# Swapping side chains on a minibinder for a stress-response barrel protein

A phenylalanine on a surface helix marks this site on a bacterial stress-response A/B barrel domain-containing protein. A 64-residue minibinder lays two helices across it and the surrounding nonpolar and charged residues.

Target: MIRHCVFIRFKPTISPAYKAELFNEIDSLKDRLPGMAAVHIGTNVSPEEGMDKGFGDGFIVDFEDSFSRDAYLADPEHRETGARLVAAAEGGIAGILVYDLETDD

Starting binder: SEPRRRRNRELLRFLRRRIPKLRRILEESGDDEVNEIWREILDKLERKVNEQEEEDAEEEEEEQ

The predicted pose of the binder on its target:
């Protein structure tokens, strides 16, 4: 399984409602894209204060395999939401952290 | 396994259909930093698909 982790440092002007809108767009892709198993959306709740580097919001997508993750990356709707995420991030791309974990489940 | 192998071939065909469509969208959207990121992603995905198809073809020849 591939766990596609996306953590975002949003601009201070971005409303909670707009963050939810963008994340719900990502979640909705699982209804259409093959092998997109789950989406986990949230904020940082770690008691280790100051260790998130300002990346306080994000989501994790569970993909069945790397081909399913690649189909998501090649999707035009994902690209449109991704462009809006970059525009909402503090410093653009600099405010987005992407990390893919491969796990044995 | 046979079910996983069949799914992988279906996903390769899916990528083959989607990559050109997204390239066309990017060309029509102009040239900016975001589009450059997606172009680089598509280049990597296309190379991966090409390599996997070559591997599958070589394995089929060796089994014959």
């Amino acid at each position: 399984m591939i766990r596609h982790c996306v953590f975002i440092r949003f601009k201070p002007t971005i409303s909670p409602a707009y963050k939810a809108e963008l994340f719900n767009e990502i979640d909705s892709l699982k209804d259409r894209l093959p092998g997109m198993a789950a989406v986990h959306i949230g904020t940082n709740v770690s008691p280790e204060e100051g260790m998130d580097k300002g990346f306080g919001d994000g989501f994790i997508v569970d993909f069945e395999d790397s081909f399913s993750r690649d189909a998501y990356l090649a999707d035009p709707e994902h690209r449109e939401t991704g462009a809006r995420l970059v525009a909402a991030a503090e410093g653009g791309i600099a405010g987005i952290l992407v990390y893919d974990l491969e796990t044995d489940d | 396994s046979e079910p996983r192998r069949r799914r992988n071939r279906e996903l390769l065909r899916f990528l083959r259909r989607r990559i050109p469509k997204l390239r066309r969208i990017l060309e029509e959207s102009g040239d900016d930093e975001v589009n450059e990121i997606w172009r680089e992603i598509l280049d990597k995905l296309e190379r991966k698909v090409n390599e996997q198809e070559e591997e599958d073809a070589e394995e089929e020849e060796e089994e014959q």

All structures here are computer models, and every effect on binding is predicted from them rather than measured. Each variant makes its swaps on the running best, initially the starting binder.

## L11V

Binder L11, in the first helix, rests against target P34 and F67. What does a shorter valine do?

Prediction: Binding is expected to stay about level, so L11 remains. Valine reaches both partners, which may explain the tolerance, although some neighboring contacts lapse.

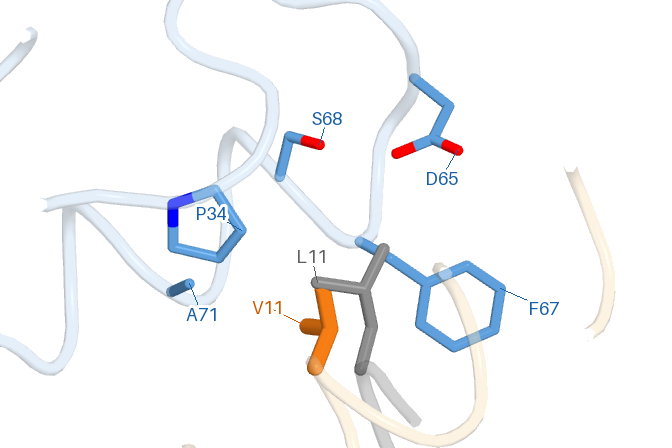
L11V, old side chain gray and new orange, with target residues including P34 and F67 in blue. In every panel, a dashed line is a polar contact in that particular model; the description keeps to bonds found in a majority of the models.

## R18S

Binder R18 pairs with target D75 but lies near the positive target R32. How does serine fare?

Prediction: The swap is predicted to strengthen binding and joins the running best. S18 sits against target A74. Relief from charge repulsion probably outweighs the lost salt bridge.

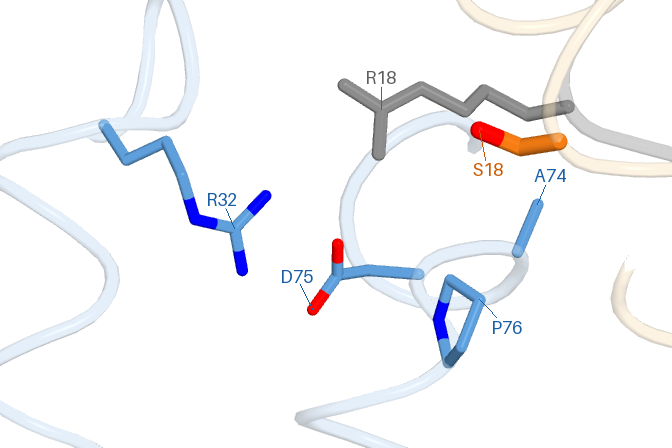
R18S with target R32, A74, D75 and P76.

## L12Y

Binder L12 touches target F67. What if an aromatic tyrosine meets that ring?

Prediction: Modelled binding weakens sharply, and L12 stays. The binder has no reliable placement, perhaps because tyrosine is too bulky here.

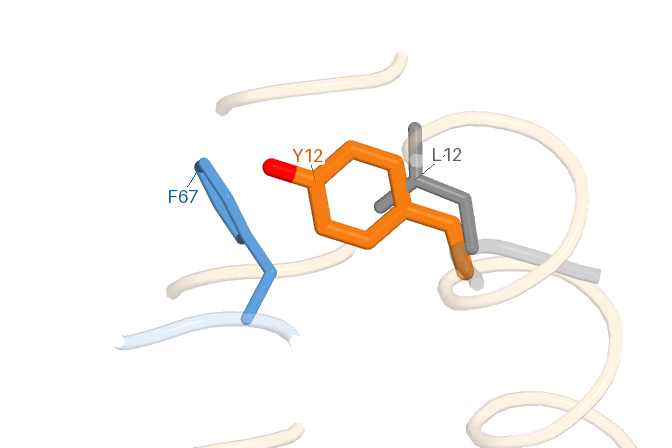
L12Y beside target F67.

## L45K

Binder L45, in the second helix, lies against target D70. What happens with lysine beside that acid?

Prediction: This variant is predicted to weaken binding greatly and is dropped. No dependable pose emerges. Leucine's nonpolar packing may matter more than a possible charge pair.

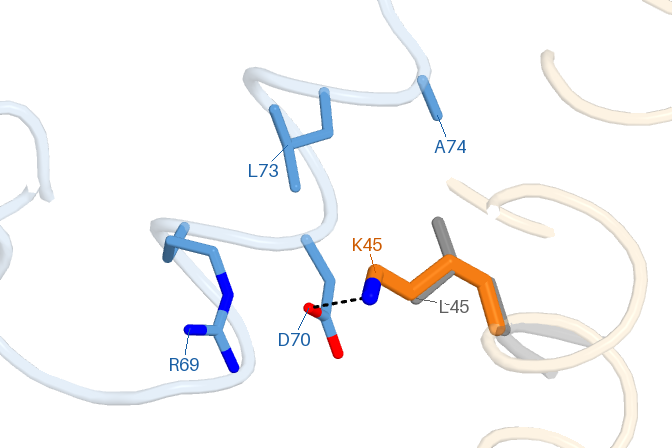
L45K with target R69, D70, L73 and A74.

## N8R

Binder N8 contacts target F67. How does the longer arginine compare?

Prediction: Arginine is predicted to strengthen binding and is carried forward. It also touches F67, possibly covering more of the ring, though the contacts alone do not explain the gain.

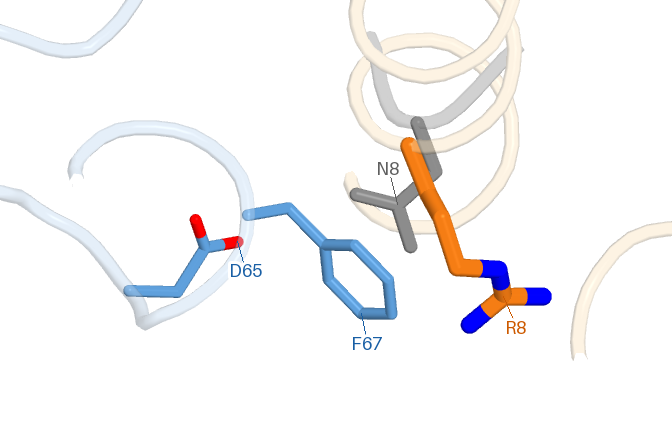
N8R near target D65 and F67.

## W38F

Binder W38, in the second helix, nestles against target L73, H78 and R79. What does a smaller ring change?

Prediction: Computed binding hardly moves, and W38 is retained. Phenylalanine keeps H78 and R79 but loses L73. New contacts elsewhere, including binder V34 with target A83 and V86, may compensate.

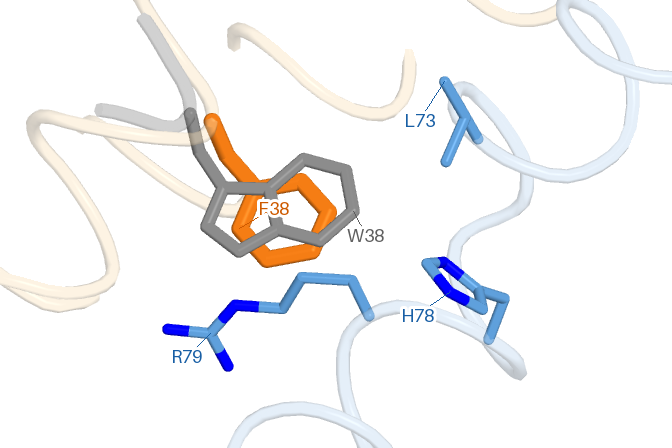
W38F among target L73, H78 and R79.

## K21E

Binder K21, in the first helix, leans on target P76. Does reversing its charge matter?

Prediction: The swap leaves predicted binding about the same and is not kept. Glutamate also meets P76, suggesting a contact indifferent to charge.

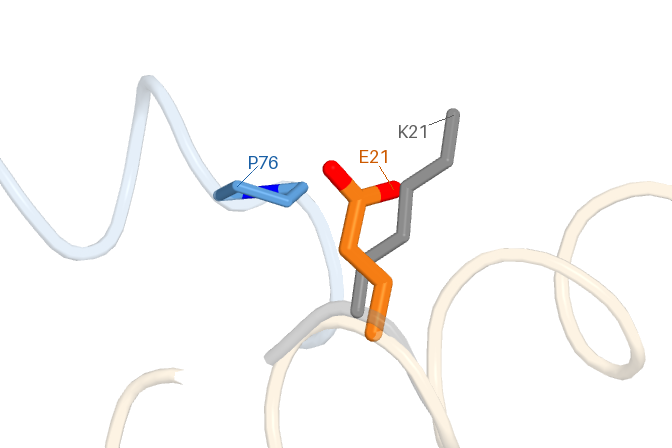
K21E beside target P76.

## I25W

Binder I25, one turn along, also touches target P76. What follows from tryptophan here?

Prediction: Binding is predicted to weaken markedly, so I25 stays. Tryptophan lies against target R79 instead, and binder L42 loses target A74. The large ring may disturb nearby packing.

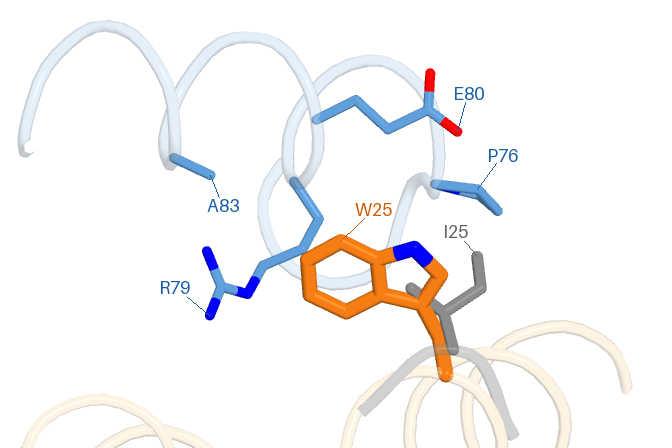
I25W with target P76, R79, E80 and A83.

## W38N and L45N

Binder W38 meets target L73, H78 and R79, while binder L45 meets target D70. What if both become asparagine?

Prediction: Together they are predicted to weaken binding severely, and both are discarded. The complex cannot be modelled confidently. Lost nonpolar surface is a likely cause, but neither swap can be singled out.

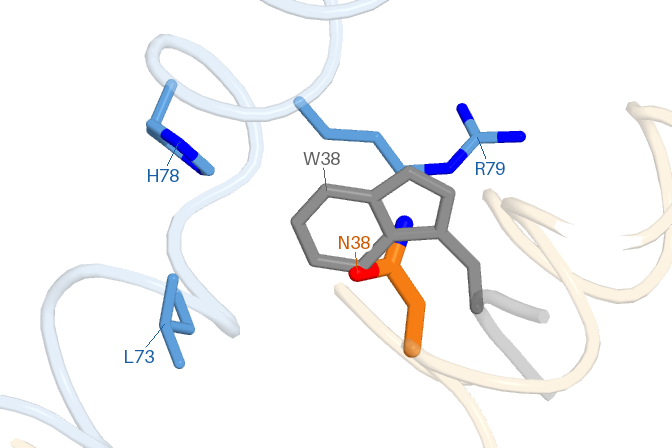
W38N with target L73, H78 and R79.

## K48E

Binder K48 hydrogen-bonds to target S66, touches target F67 and pairs with target D70, close to the positive target R69. How does glutamate suit these mixed surroundings?

Prediction: A large weakening of binding is predicted, with no trustworthy pose, so K48 remains. Glutamate presumably turns attraction to D70 into repulsion that R69 cannot offset.

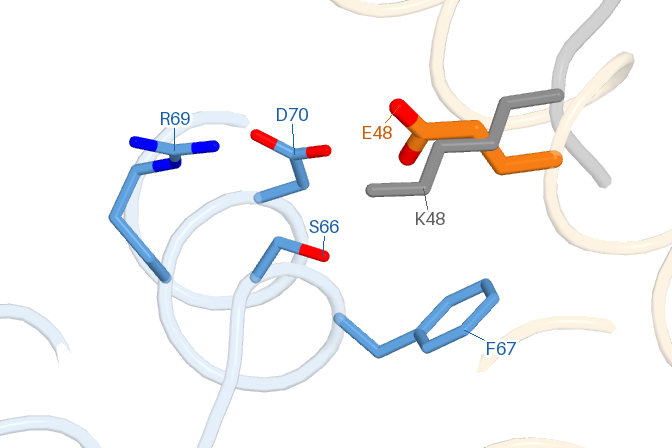
K48E among target S66, F67, R69 and D70.

## I19R

Binder I19 only grazes target A74. What does arginine do from this position?

Prediction: It is expected to weaken binding drastically and is set aside. No convincing placement is found. So slight a contact explains little; isoleucine may instead help hold the binder's helices together.

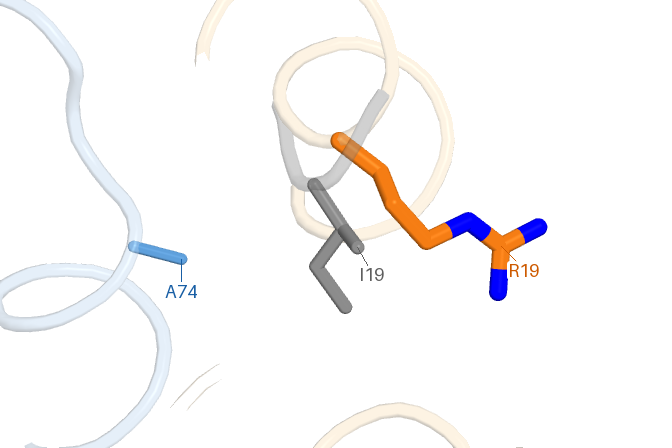
I19R near target A74.

## E33S and W38L

In the second helix, binder E33 touches target I93, and binder W38 touches target L73, H78 and R79. How do serine and leucine serve in their places?

Prediction: Predicted binding weakens steeply, leaving the running best unchanged. The binder's position becomes uncertain. Losing the aromatic ring is a plausible cause, but E33S may contribute.

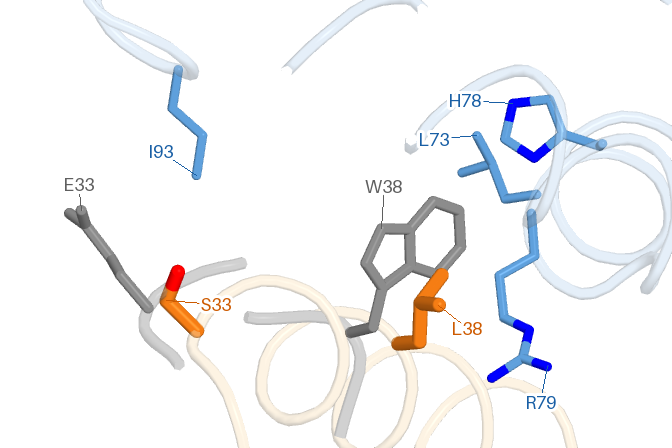
W38L and E33S with target L73, H78, R79 and I93.

## L11Y and L45N

Binder L11 now contacts target P34, F67 and S68, and binder L45 covers target D70. What comes of tyrosine and asparagine, respectively?

Prediction: The pair is predicted to weaken binding greatly and is not adopted. With no reliable pose to inspect, crowding at 11 and lost packing at 45 both remain possible.

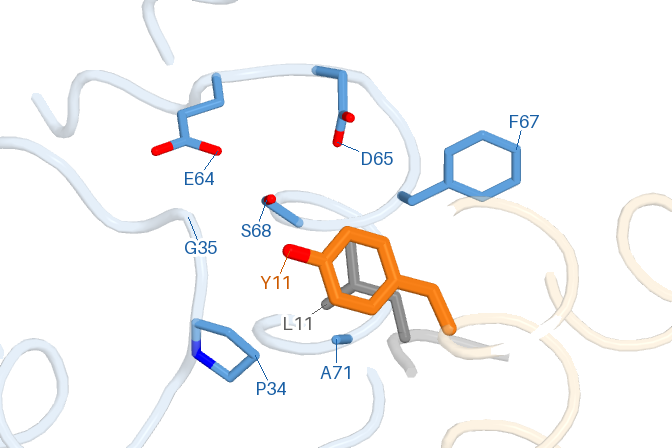
L11Y amid target residues including P34, F67 and S68.

## L11M

Binder L11 sits among target P34, F67 and S68. What about flexible, nonpolar methionine as the only swap?

Prediction: Even this is computed to weaken binding heavily, so leucine stays. No clear bound arrangement results. Since valine was tolerated in the starting binder, the spot may prefer compact, branched side chains.

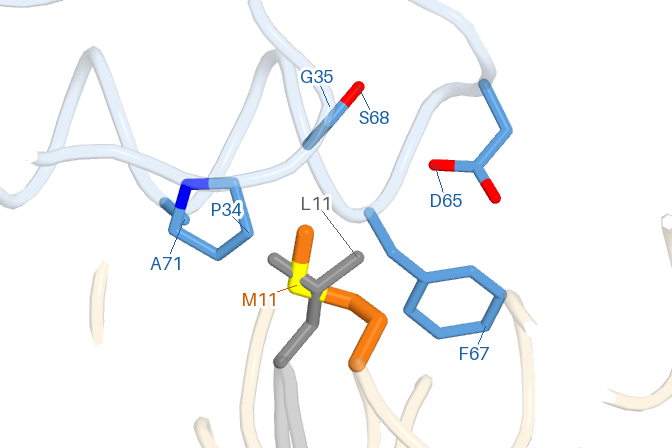
L11M with nearby target residues including P34, F67 and S68.

## Q52L

Binder Q52, late in the second helix, touches target F67. How does leucine do against that ring?

Prediction: Leucine is predicted to weaken binding substantially, and Q52 is kept. L52 still meets F67, but binder R8 loses it, and binder L11 loses target P34 and S68. Binder R7 gains contacts, suggesting that the first helix shifts at a net cost.

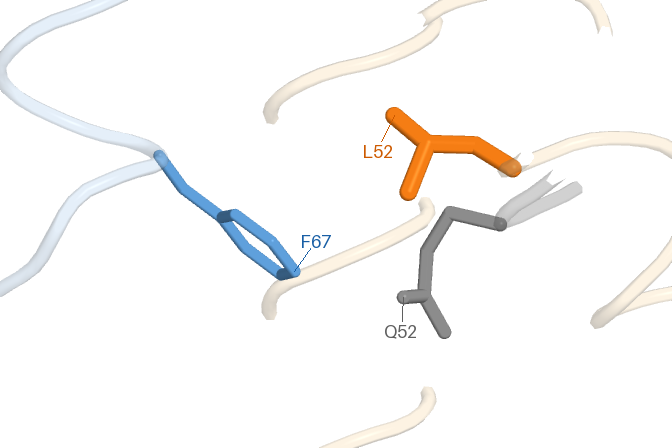
Q52L beside target F67.

## F14L and S29E

In the first helix, binder F14 rests on target L33 and A71, while binder S29 just brushes target R79. What do leucine and glutamate bring?

Prediction: This variant is predicted to strengthen binding and becomes the running best. L14 contacts target P34, and E29 forms a salt bridge with R79. Either the new packing or the charge pair could be responsible.

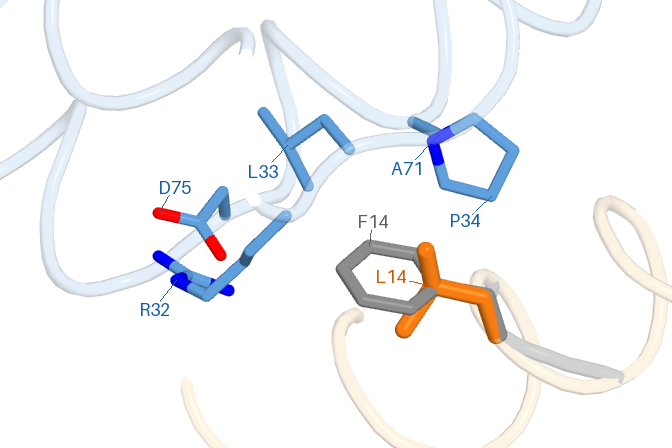
F14L with target R32, L33, P34, A71 and D75.

## L15I

Binder L15 lies over target D70 and A71. Does moving its branch point make a difference?

Prediction: Binding is predicted to weaken, so L15 remains. Isoleucine keeps both partners and adds target A74, so the contacts do not explain the loss. Branching next to the backbone may suit the helix less well.

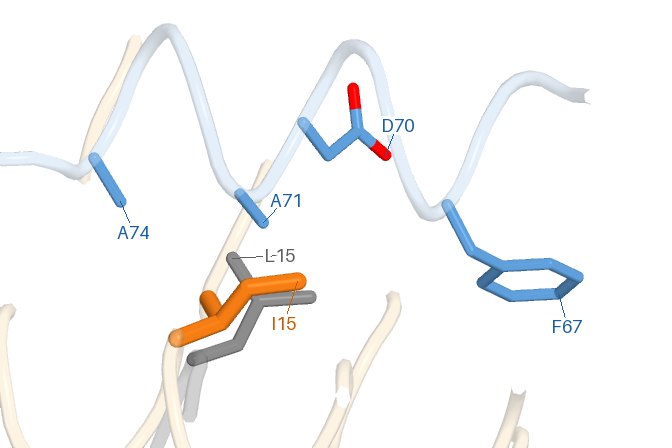
L15I with target F67, D70, A71 and A74.

## R8K and E10G

Binder R8 touches target F67, and binder E10 touches target P34. What happens with lysine and glycine?

Prediction: The two swaps are expected to weaken binding, and neither is kept. K8 still reaches F67, while G10 makes no lasting contact. Glycine may loosen the helix, or lysine may cover the ring less well.

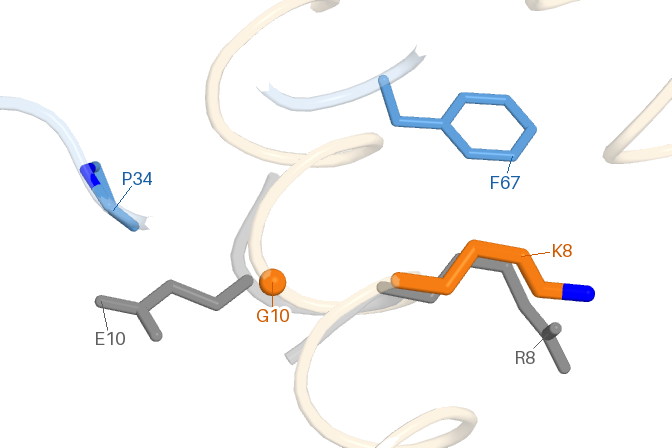
R8K and E10G with target P34 and F67.

## The resulting design

The overall best carries N8R, F14L, S18 from R18S, and S29E. Together these are predicted to strengthen binding greatly over the start, with a confidently modelled interface.

Final binder: SEPRRRRRRELLRLLRRSIPKLRRILEEEGDDEVNEIWREILDKLERKVNEQEEEDAEEEEEEQ

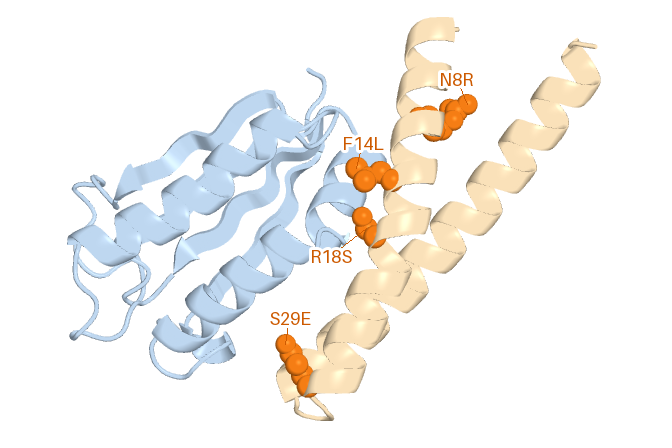
The final complex, target pale blue and binder pale orange, with side chains that differ from the start as orange spheres.

## What this target wants

The predictions favor surrounding target F67 with binder R8, L11, L12, K48 and Q52. Position 11 suits a compact, branched side chain, 12 prefers leucine to tyrosine, and 52 prefers glutamine to leucine. Around target D70, they favor leucines at binder 15 and 45 and a positive charge at 48.

Farther along, the models favor an aromatic ring at binder 38 against target H78, and serine over arginine at binder 18 near target R32. Binder L14 on target P34 and binder E29 opposite target R79 are favored as a pair.

The swaps to avoid, by these predictions, add length or bulk at binder 11, 12 or 25, put charge at 19 or 45, or reverse it at 48.